Interviewer: What chemical problem does this site pose?

Designer: The target, ribosome-binding factor A from the Parcubacteria group, sets greasy side chains among charged groups and exposed backbone. A helical minibinder has to cover the former while giving the latter polar partners. All structures and effects on binding here are computed predictions, not laboratory measurements.

Interviewer: The target's sequence is MRKRQRTESLIQELASGFIAEHTTGKSLLTVVDVRLSSDQRTARIFVSVFPHEHEGEAQSFLTRQGREFRGYMMEHARLMHVPFMEFVVGSSVV

The 66-residue starting binder is MSEIEELKEEIKKIMRLIKKRKGSKYRPYMAKIFYKQVRRFLENYGNSEEYKEILEMIEKEYKKYQ

Backbone model:
């Protein structure tokens, strides 16, 4: 439980930094939650988008960034195994 | 409701989630990132008087986490 929470917090921190570094600022993209699967092999990264009409574009952007973000995680995360990550774009479902 | 009021509500909601979701250890970083993102977003609106209040609100919250 403690390790799971530390990993979720780490992923949220790094995803937030990655998005901030790679976004153009045309939409406000915010990581609001990260949820690891029970076996910790998959992480869902929940991203809020403003204005909400840009959610489709944001989802496409984040999907395209997936491989680059995984490389970023492998470089910075100090994790033995980087989970498979899925960006979930939605308003304030957290 | 106007876009400005929607943005204010979104910011308040996200700041509440940062405060609630993270312990004090991670809140400074998350608040810093969110502040930078909001500033960048607002640059698309120039010197709008309507958005100036929002910038001041975010700057105040960011400074609490320094």
């Amino acid at each position: 439980m403690r390790k799971r929470q530390r990993t979720e917090s780490l992923i949220q921190e790094l995803a937030s930094g990655f998005i901030a570094e790679h976004t153009t600022g045309k939409s406000l993209l915010t990581v609001v939650d990260v949820r690891l699967s029970s076996d910790q092999r998959t992480a869902r990264i929940f991203v809020s988008v403003f204005p909400h009409e840009h959610e489709g574009e944001a989802q496409s952007f984040l999907t395209r960034q997936g491989r680059e973000f995984r490389g970023y995680m492998m470089e910075h995360a100090r994790l033995m195994h980087v989970p498979f990550m899925e960006f979930v774009v939605g308003s304030s479902v957290v | 409701m106007s876009e400005i009021e929607e943005l204010k509500e979104e910011i308040k909601k996200i700041m509440r989630l940062i405060k609630k979701r993270k312990g004090s250890k991670y809140r400074p970083y998350m608040a810093k990132i969110f502040y930078k993102q909001v500033r960048r977003f607002l640059e698309n609106y120039g010197n709008s008087e309507e958005y100036k209040e929002i910038l001041e609100m975010i700057e105040k919250e960011y400074k609490k986490y320094q």

What happens when we mutate the binder's leucine 7 to valine and glutamate 10 to arginine?

Designer: The modelled interaction gets weaker. Both helix 1 positions still touch target Phe50, and Arg10 keeps the hydrogen bond to target Ser48 while reaching Leu28. Elsewhere contacts shift, with binder Leu17, Tyr26 and Tyr29 losing their packing. Neither mutation can be blamed individually.

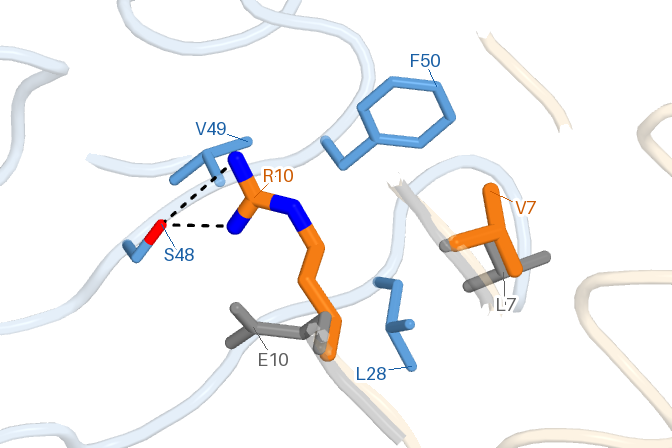
Glutamate 10 to arginine and leucine 7 to valine near target Ser48 and Phe50, with old side chains gray, new ones orange and target residues blue. The close-ups each come from a single predicted structure, whose polar contacts are dashed; the description keeps to bonds found in a majority of the models.

Interviewer: And leucine 7 to lysine alone?

Designer: That is predicted to diminish binding. Leu7 lies against target Phe50, whereas the lysine variant has no reliable placement. A charge probably suits that aromatic surface poorly.

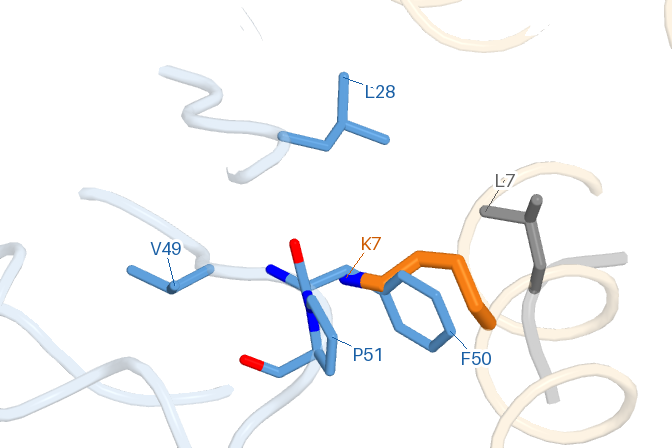
Leucine 7 to lysine, overlaid on the earlier pose near target Phe50 and Pro51.

Interviewer: What about leucine 7 to valine, lysine 13 to glutamine and phenylalanine 41 to aspartate?

Designer: It ranks far worse, and the binder's position becomes uncertain. Lys13 only grazes target Ser92, but Phe41, on helix 2, covers target Lys26, Ser27, Leu28, Phe50 and Pro51. Replacing that ring with a small acid is my main suspect, though it isn't isolated.

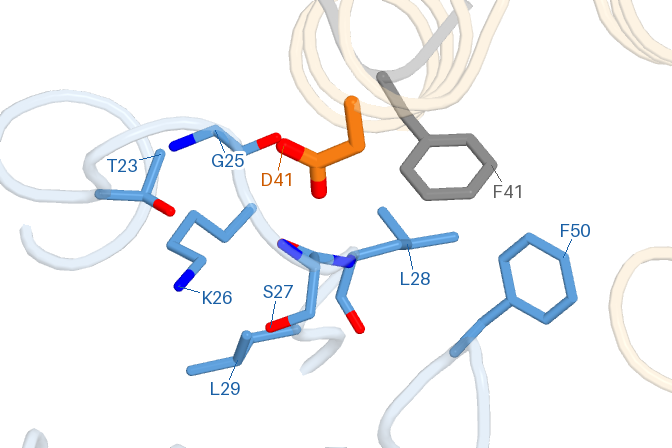
Phenylalanine 41 to aspartate near target Lys26, Ser27, Leu28 and Phe50.

Interviewer: Suppose we combine glutamate 10 to threonine, glutamine 37 to tryptophan and phenylalanine 41 to aspartate.

Designer: We expect a much weaker binder, again without a dependable pose. Glu10 normally bonds to target Ser48, and Gln37 to the backbone of target Leu29. Asp41 recurs, but shortening one polar residue and enlarging another could also hurt.

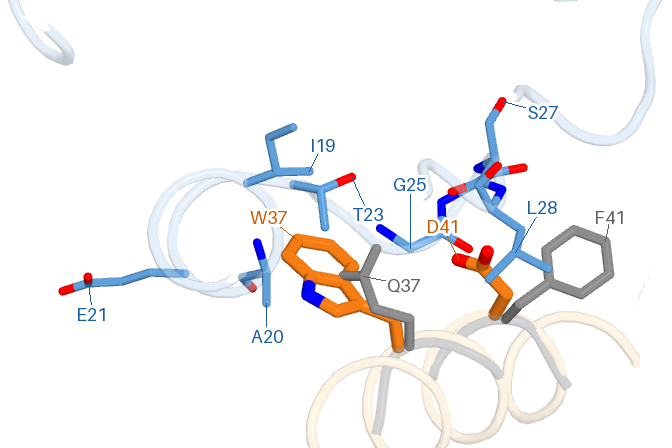
Glutamine 37 to tryptophan and phenylalanine 41 to aspartate, overlaid on the earlier pose near target Ala20 and Leu28.

Interviewer: How does methionine 30 to leucine fare?

Designer: The modelled interface improves, making this the running best. On helix 2, Met30 touches target Gln12 and Ser16, while Leu30 touches only Gln12. The contacts don't explain the gain; perhaps the less flexible leucine is cheaper to hold in place.

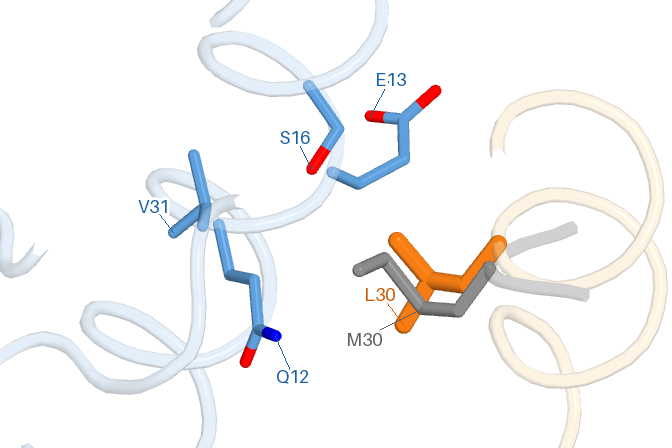
Methionine 30 to leucine near target Gln12 and Ser16.

Interviewer: On that background, what of isoleucine 14 to valine, arginine 21 to glutamate and asparagine 44 to serine?

Designer: The trial ranks worse. Val14 still meets target Thr30, but in the binder's loop, Glu21 trades a salt bridge with target Asp33 and a hydrogen bond to Gln12 for a bond to Ser9. Ser44 loses asparagine's bond to the target's Gly25 backbone. Either polar loss could matter.

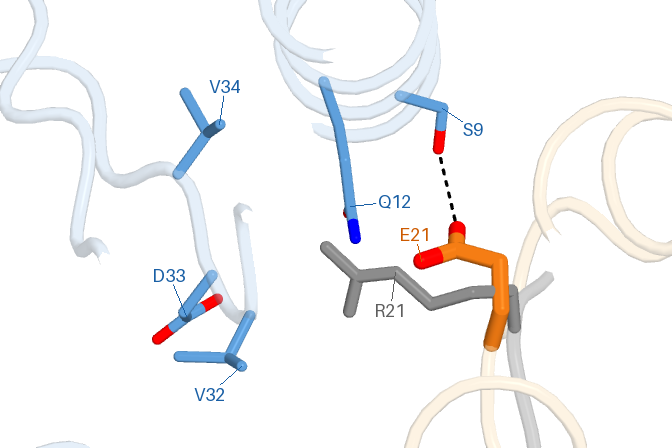
Arginine 21 to glutamate near target Ser9, Gln12 and Asp33.

Interviewer: And glutamine 37 to arginine?

Designer: The modelled interface deteriorates sharply. Either residue rests on target Ala20, but binder Ile33 now leaves target Ser16, and binder Arg40 loses its hydrogen bonds to the backbone of target Ala20 and Thr23. The longer, charged side chain seems to disturb its neighbors on helix 2.

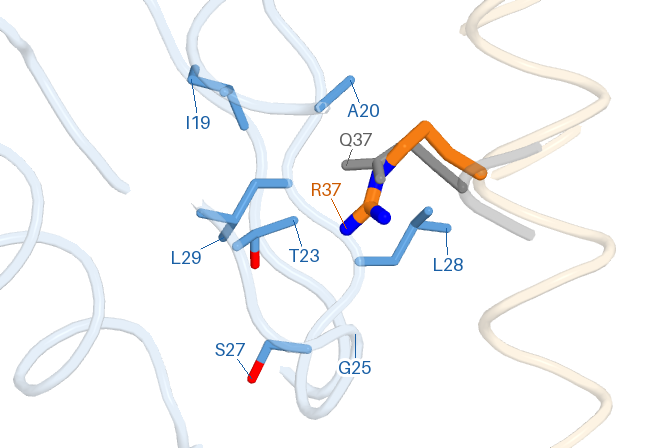
Glutamine 37 to arginine near target Ala20 and Thr23.

Interviewer: What follows from glutamate 3 to leucine, leucine 7 to tryptophan and isoleucine 14 to lysine?

Designer: They are predicted to diminish binding greatly, and no convincing pose emerges. Glu3 and Leu7 ordinarily touch target Phe50, and Ile14 touches target Thr30. Tryptophan may crowd the ring, or lysine may bury a charge against the strand.

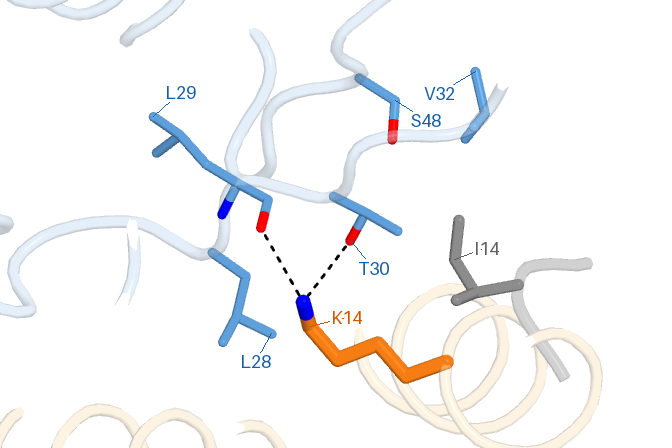
Isoleucine 14 to lysine near target Thr30 and Val32.

Interviewer: How about phenylalanine 34 to leucine?

Designer: That is expected to be a far weaker binder. Phe34 reaches from helix 2 to target Leu28 and Thr30, while leucine hardly brushes Thr30. Being hydrophobic apparently isn't enough without the ring's reach.

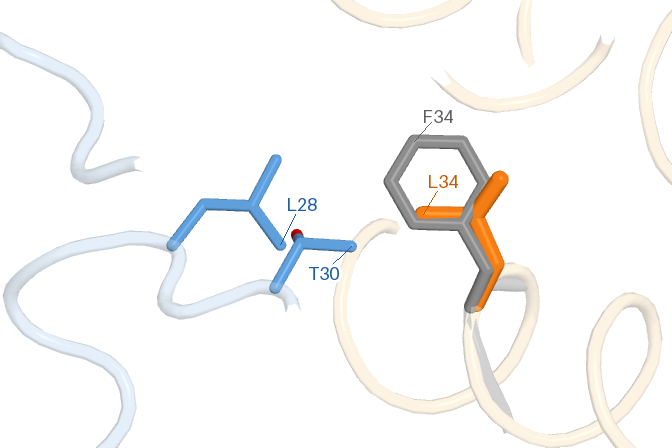
Phenylalanine 34 to leucine near target Leu28 and Thr30.

Interviewer: Take arginine 21 to lysine with phenylalanine 41 to tyrosine.

Designer: The pair is predicted to boost binding and joins Leu30 in the running best. Lys21 keeps the hydrogen bond to target Gln12 but loses the Asp33 salt bridge. Tyr41 covers the same target patch as phenylalanine, except Leu28. Charge and aromatic character are preserved, but the contacts offer no clear reason for the gain.

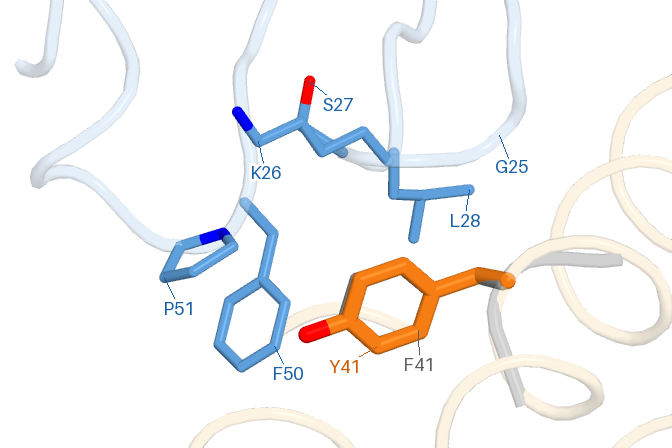
Phenylalanine 41 to tyrosine near target Lys26, Ser27, Phe50 and Pro51.

Interviewer: What does tyrosine 26 to histidine do?

Designer: It ranks about the same, so Tyr26 stays. Both rings, on helix 2, lie against target Ser9 and Glu13. Histidine adds a hydrogen bond to Glu13, perhaps offset by the cost of shedding water.

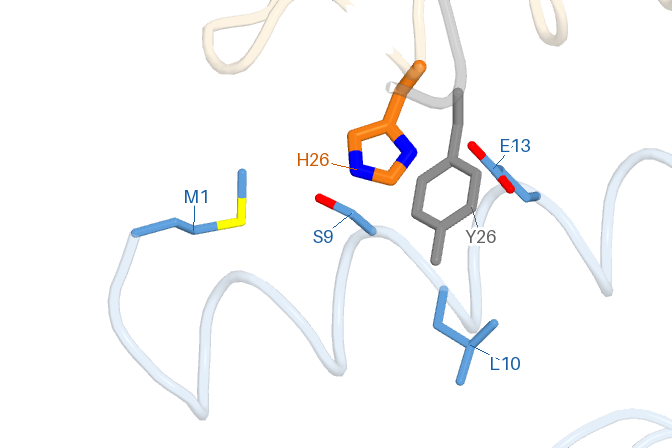
Tyrosine 26 to histidine near target Ser9 and Glu13.

Interviewer: And leucine 17 to phenylalanine with tyrosine 29 to glutamate?

Designer: The modelled interaction weakens. Phe17 keeps target Val32 and adds Val93 and Val94, but Glu29 puts a negative charge beside target Glu13, where tyrosine simply packs. Repulsion plausibly outweighs the extra coverage, although the larger ring could itself fit poorly.

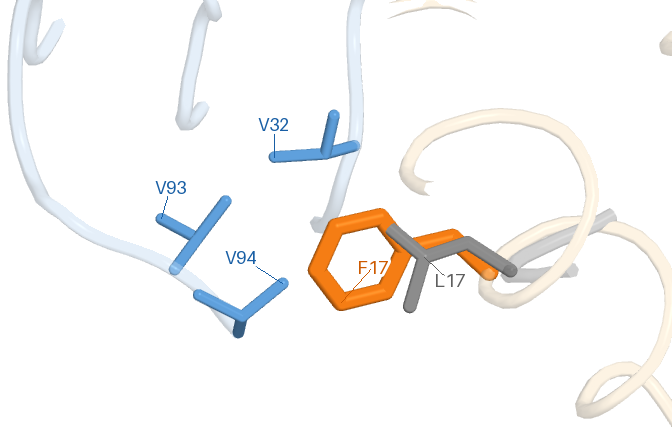
Leucine 17 to phenylalanine near target Val32, Val93 and Val94.

Interviewer: Consider glycine 23 to alanine, tyrosine 26 to phenylalanine and glutamine 37 to glutamate.

Designer: Together they rank worse. Ala23, in the loop, makes fuller contact with target Met1, and Phe26 adds target Leu10, but binder Lys13 loses a hydrogen bond to target Ser48. Glu37 still touches target Ala20, where a charge may be unwelcome. The cause remains unresolved.

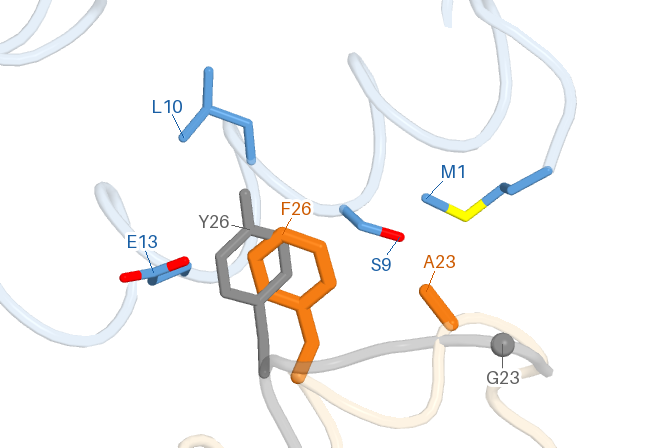
Tyrosine 26 to phenylalanine and glycine 23 to alanine near target Met1, Leu10 and Glu13.

Interviewer: What about leucine 30 to glutamine and glutamine 37 to alanine?

Designer: The modelled interface deteriorates badly. Gln30 stays against target Gln12, but Ala37 loses target Ala20 and scarcely reaches Leu28. Binder Phe34 also leaves target Leu28, though Tyr41 gains it. Added polarity at 30 and a gap at 37 could both loosen helix 2.

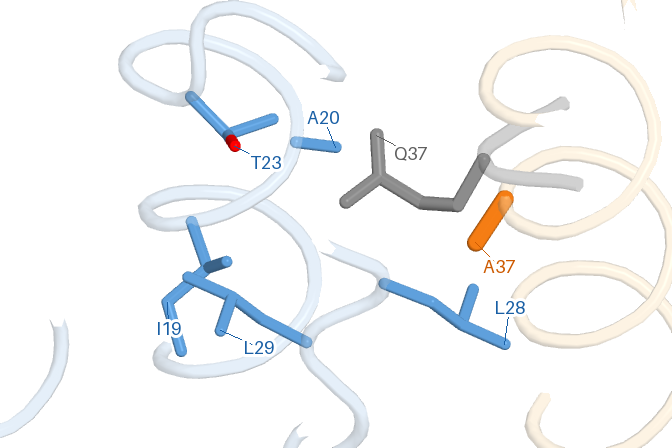
Glutamine 37 to alanine near target Ala20 and Leu28.

Interviewer: Now glutamate 6 to leucine, glutamate 10 to arginine and tyrosine 41 to valine?

Designer: Predicted binding is essentially unchanged, and the running best stands. Leu6 keeps target Phe50. Arg10 retains target Ser48 and Phe50, adds hydrogen bonds to the Val49 and Ser91 backbone, and touches Val94. Val41 gives up target Lys26, Phe50 and Pro51, touching Gly25, Ser27 and Leu28. Gains on helix 1 may cancel losses on helix 2.

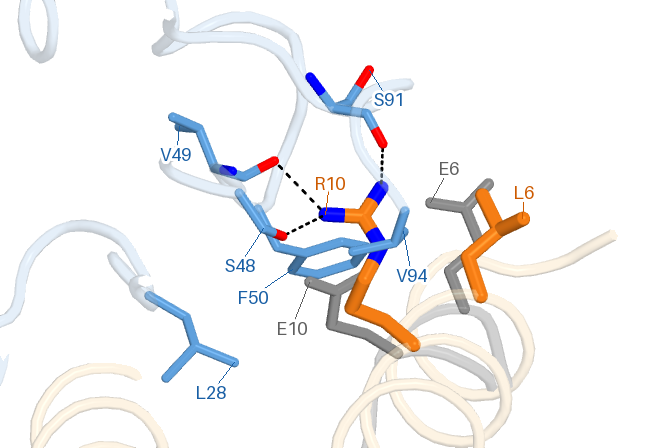
Glutamate 10 to arginine and glutamate 6 to leucine near target Ser48, Phe50 and Ser91.

Interviewer: And glutamate 10 to arginine, lysine 22 to proline and tyrosine 26 to histidine?

Designer: This is expected to be a stronger binder, and all three enter the running best. Arg10 again bonds to the backbone of target Val49 and Ser91, carbonyls being natural partners for it. Pro22 settles against target Met1, which lysine only skims, and His26 bonds to target Glu13. Binder Tyr45 also gains a bond to the target's Lys26 backbone. Histidine alone makes little difference, which points to the other mutations or the combination.

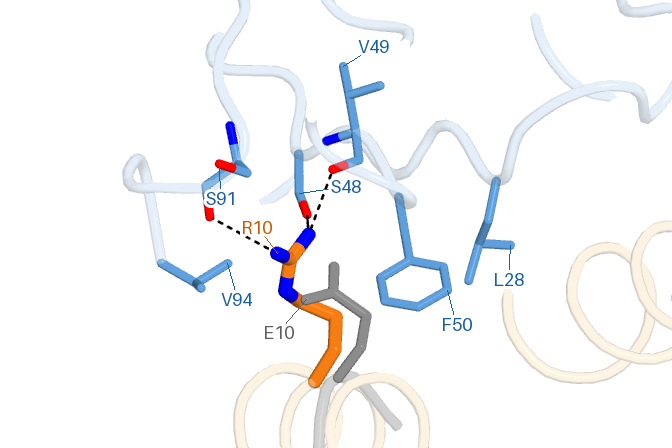
Glutamate 10 to arginine near target Ser48, Val49, Phe50 and Ser91.

Interviewer: From there, what of proline 22 to isoleucine, histidine 26 to tyrosine and arginine 40 to glutamine?

Designer: The modelled interaction gets much weaker. Ile22 loses target Met1, and Tyr26 gains target Leu10 but drops the Glu13 hydrogen bond. Gln40 still touches target Gly25 but lacks arginine's bonds to the Ala20 and Thr23 backbone. Those also vanish with Arg37, which suggests, without proving, that they matter.

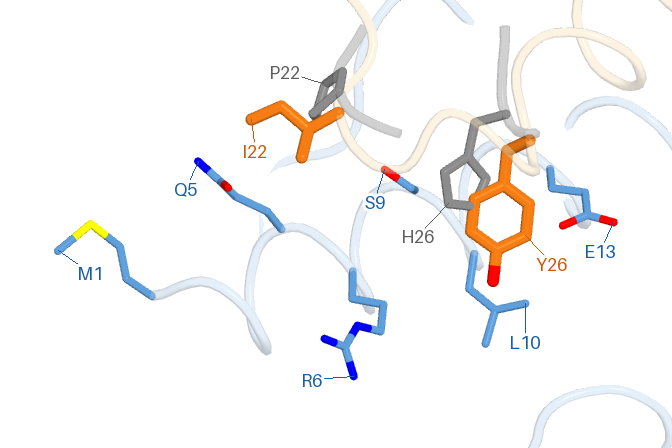
Histidine 26 to tyrosine and proline 22 to isoleucine near target Met1, Leu10 and Glu13.

Interviewer: How about glutamate 6 to leucine, leucine 17 to isoleucine and tyrosine 29 to phenylalanine?

Designer: The design ranks better, and these mutations are kept. Leu6 offers target Phe50 a nonpolar partner in place of an acid, which may help. Ile17 holds target Val32 but releases Val94, Phe29 stays against target Glu13, and binder His26 gains target Gln12. No single mutation can take the credit.

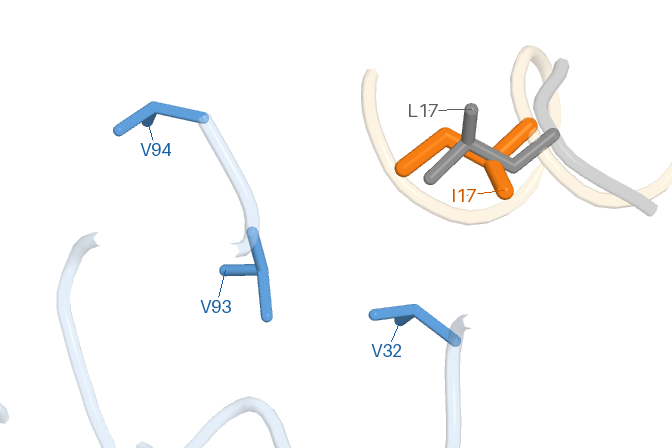
Leucine 17 to isoleucine near target Val32, Val93 and Val94.

Interviewer: Which design comes out best overall?

Designer: That last one, which ranks far better than the start and has a confidently predicted interface. It carries Leu6, Arg10, Ile17, Lys21, Pro22, His26, Phe29, Leu30 and Tyr41, and its Lys21 forms the salt bridge with target Asp33.

Its sequence is MSEIELLKERIKKIMRIIKKKPGSKHRPFLAKIFYKQVRRYLENYGNSEEYKEILEMIEKEYKKYQ

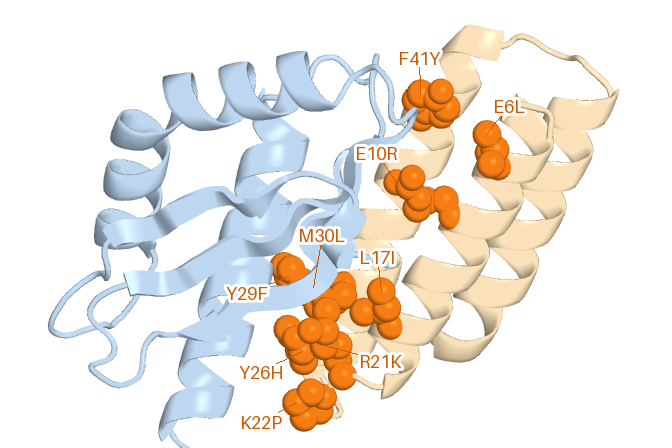
The final complex, with the target pale blue, the binder pale orange and side chains that differ from the start as orange spheres.

Interviewer: So what does this target want from a binder?

Designer: The predictions favor nonpolar cover for its strands: binder Leu6 and Leu7 on target Phe50, Ile14 on Thr30 and Ile17 on Val32. On the binder's helix 2, they favor Leu30, the reach of Phe34, a neutral Gln37 and a ring at 41, though valine is tolerated there alongside other changes. Around that, they favor binder Arg10, Arg40 and Asn44 bonding to target backbone, a positive residue at 21 near target Asp33, and rings at 26 and 29 against target Glu13.

Single mutations argue against lysine at binder position 7, leucine at 34 and arginine at 37. Combined trials argue, less firmly, against acids at 21, 29, 37 and 41, and against shortening Arg40.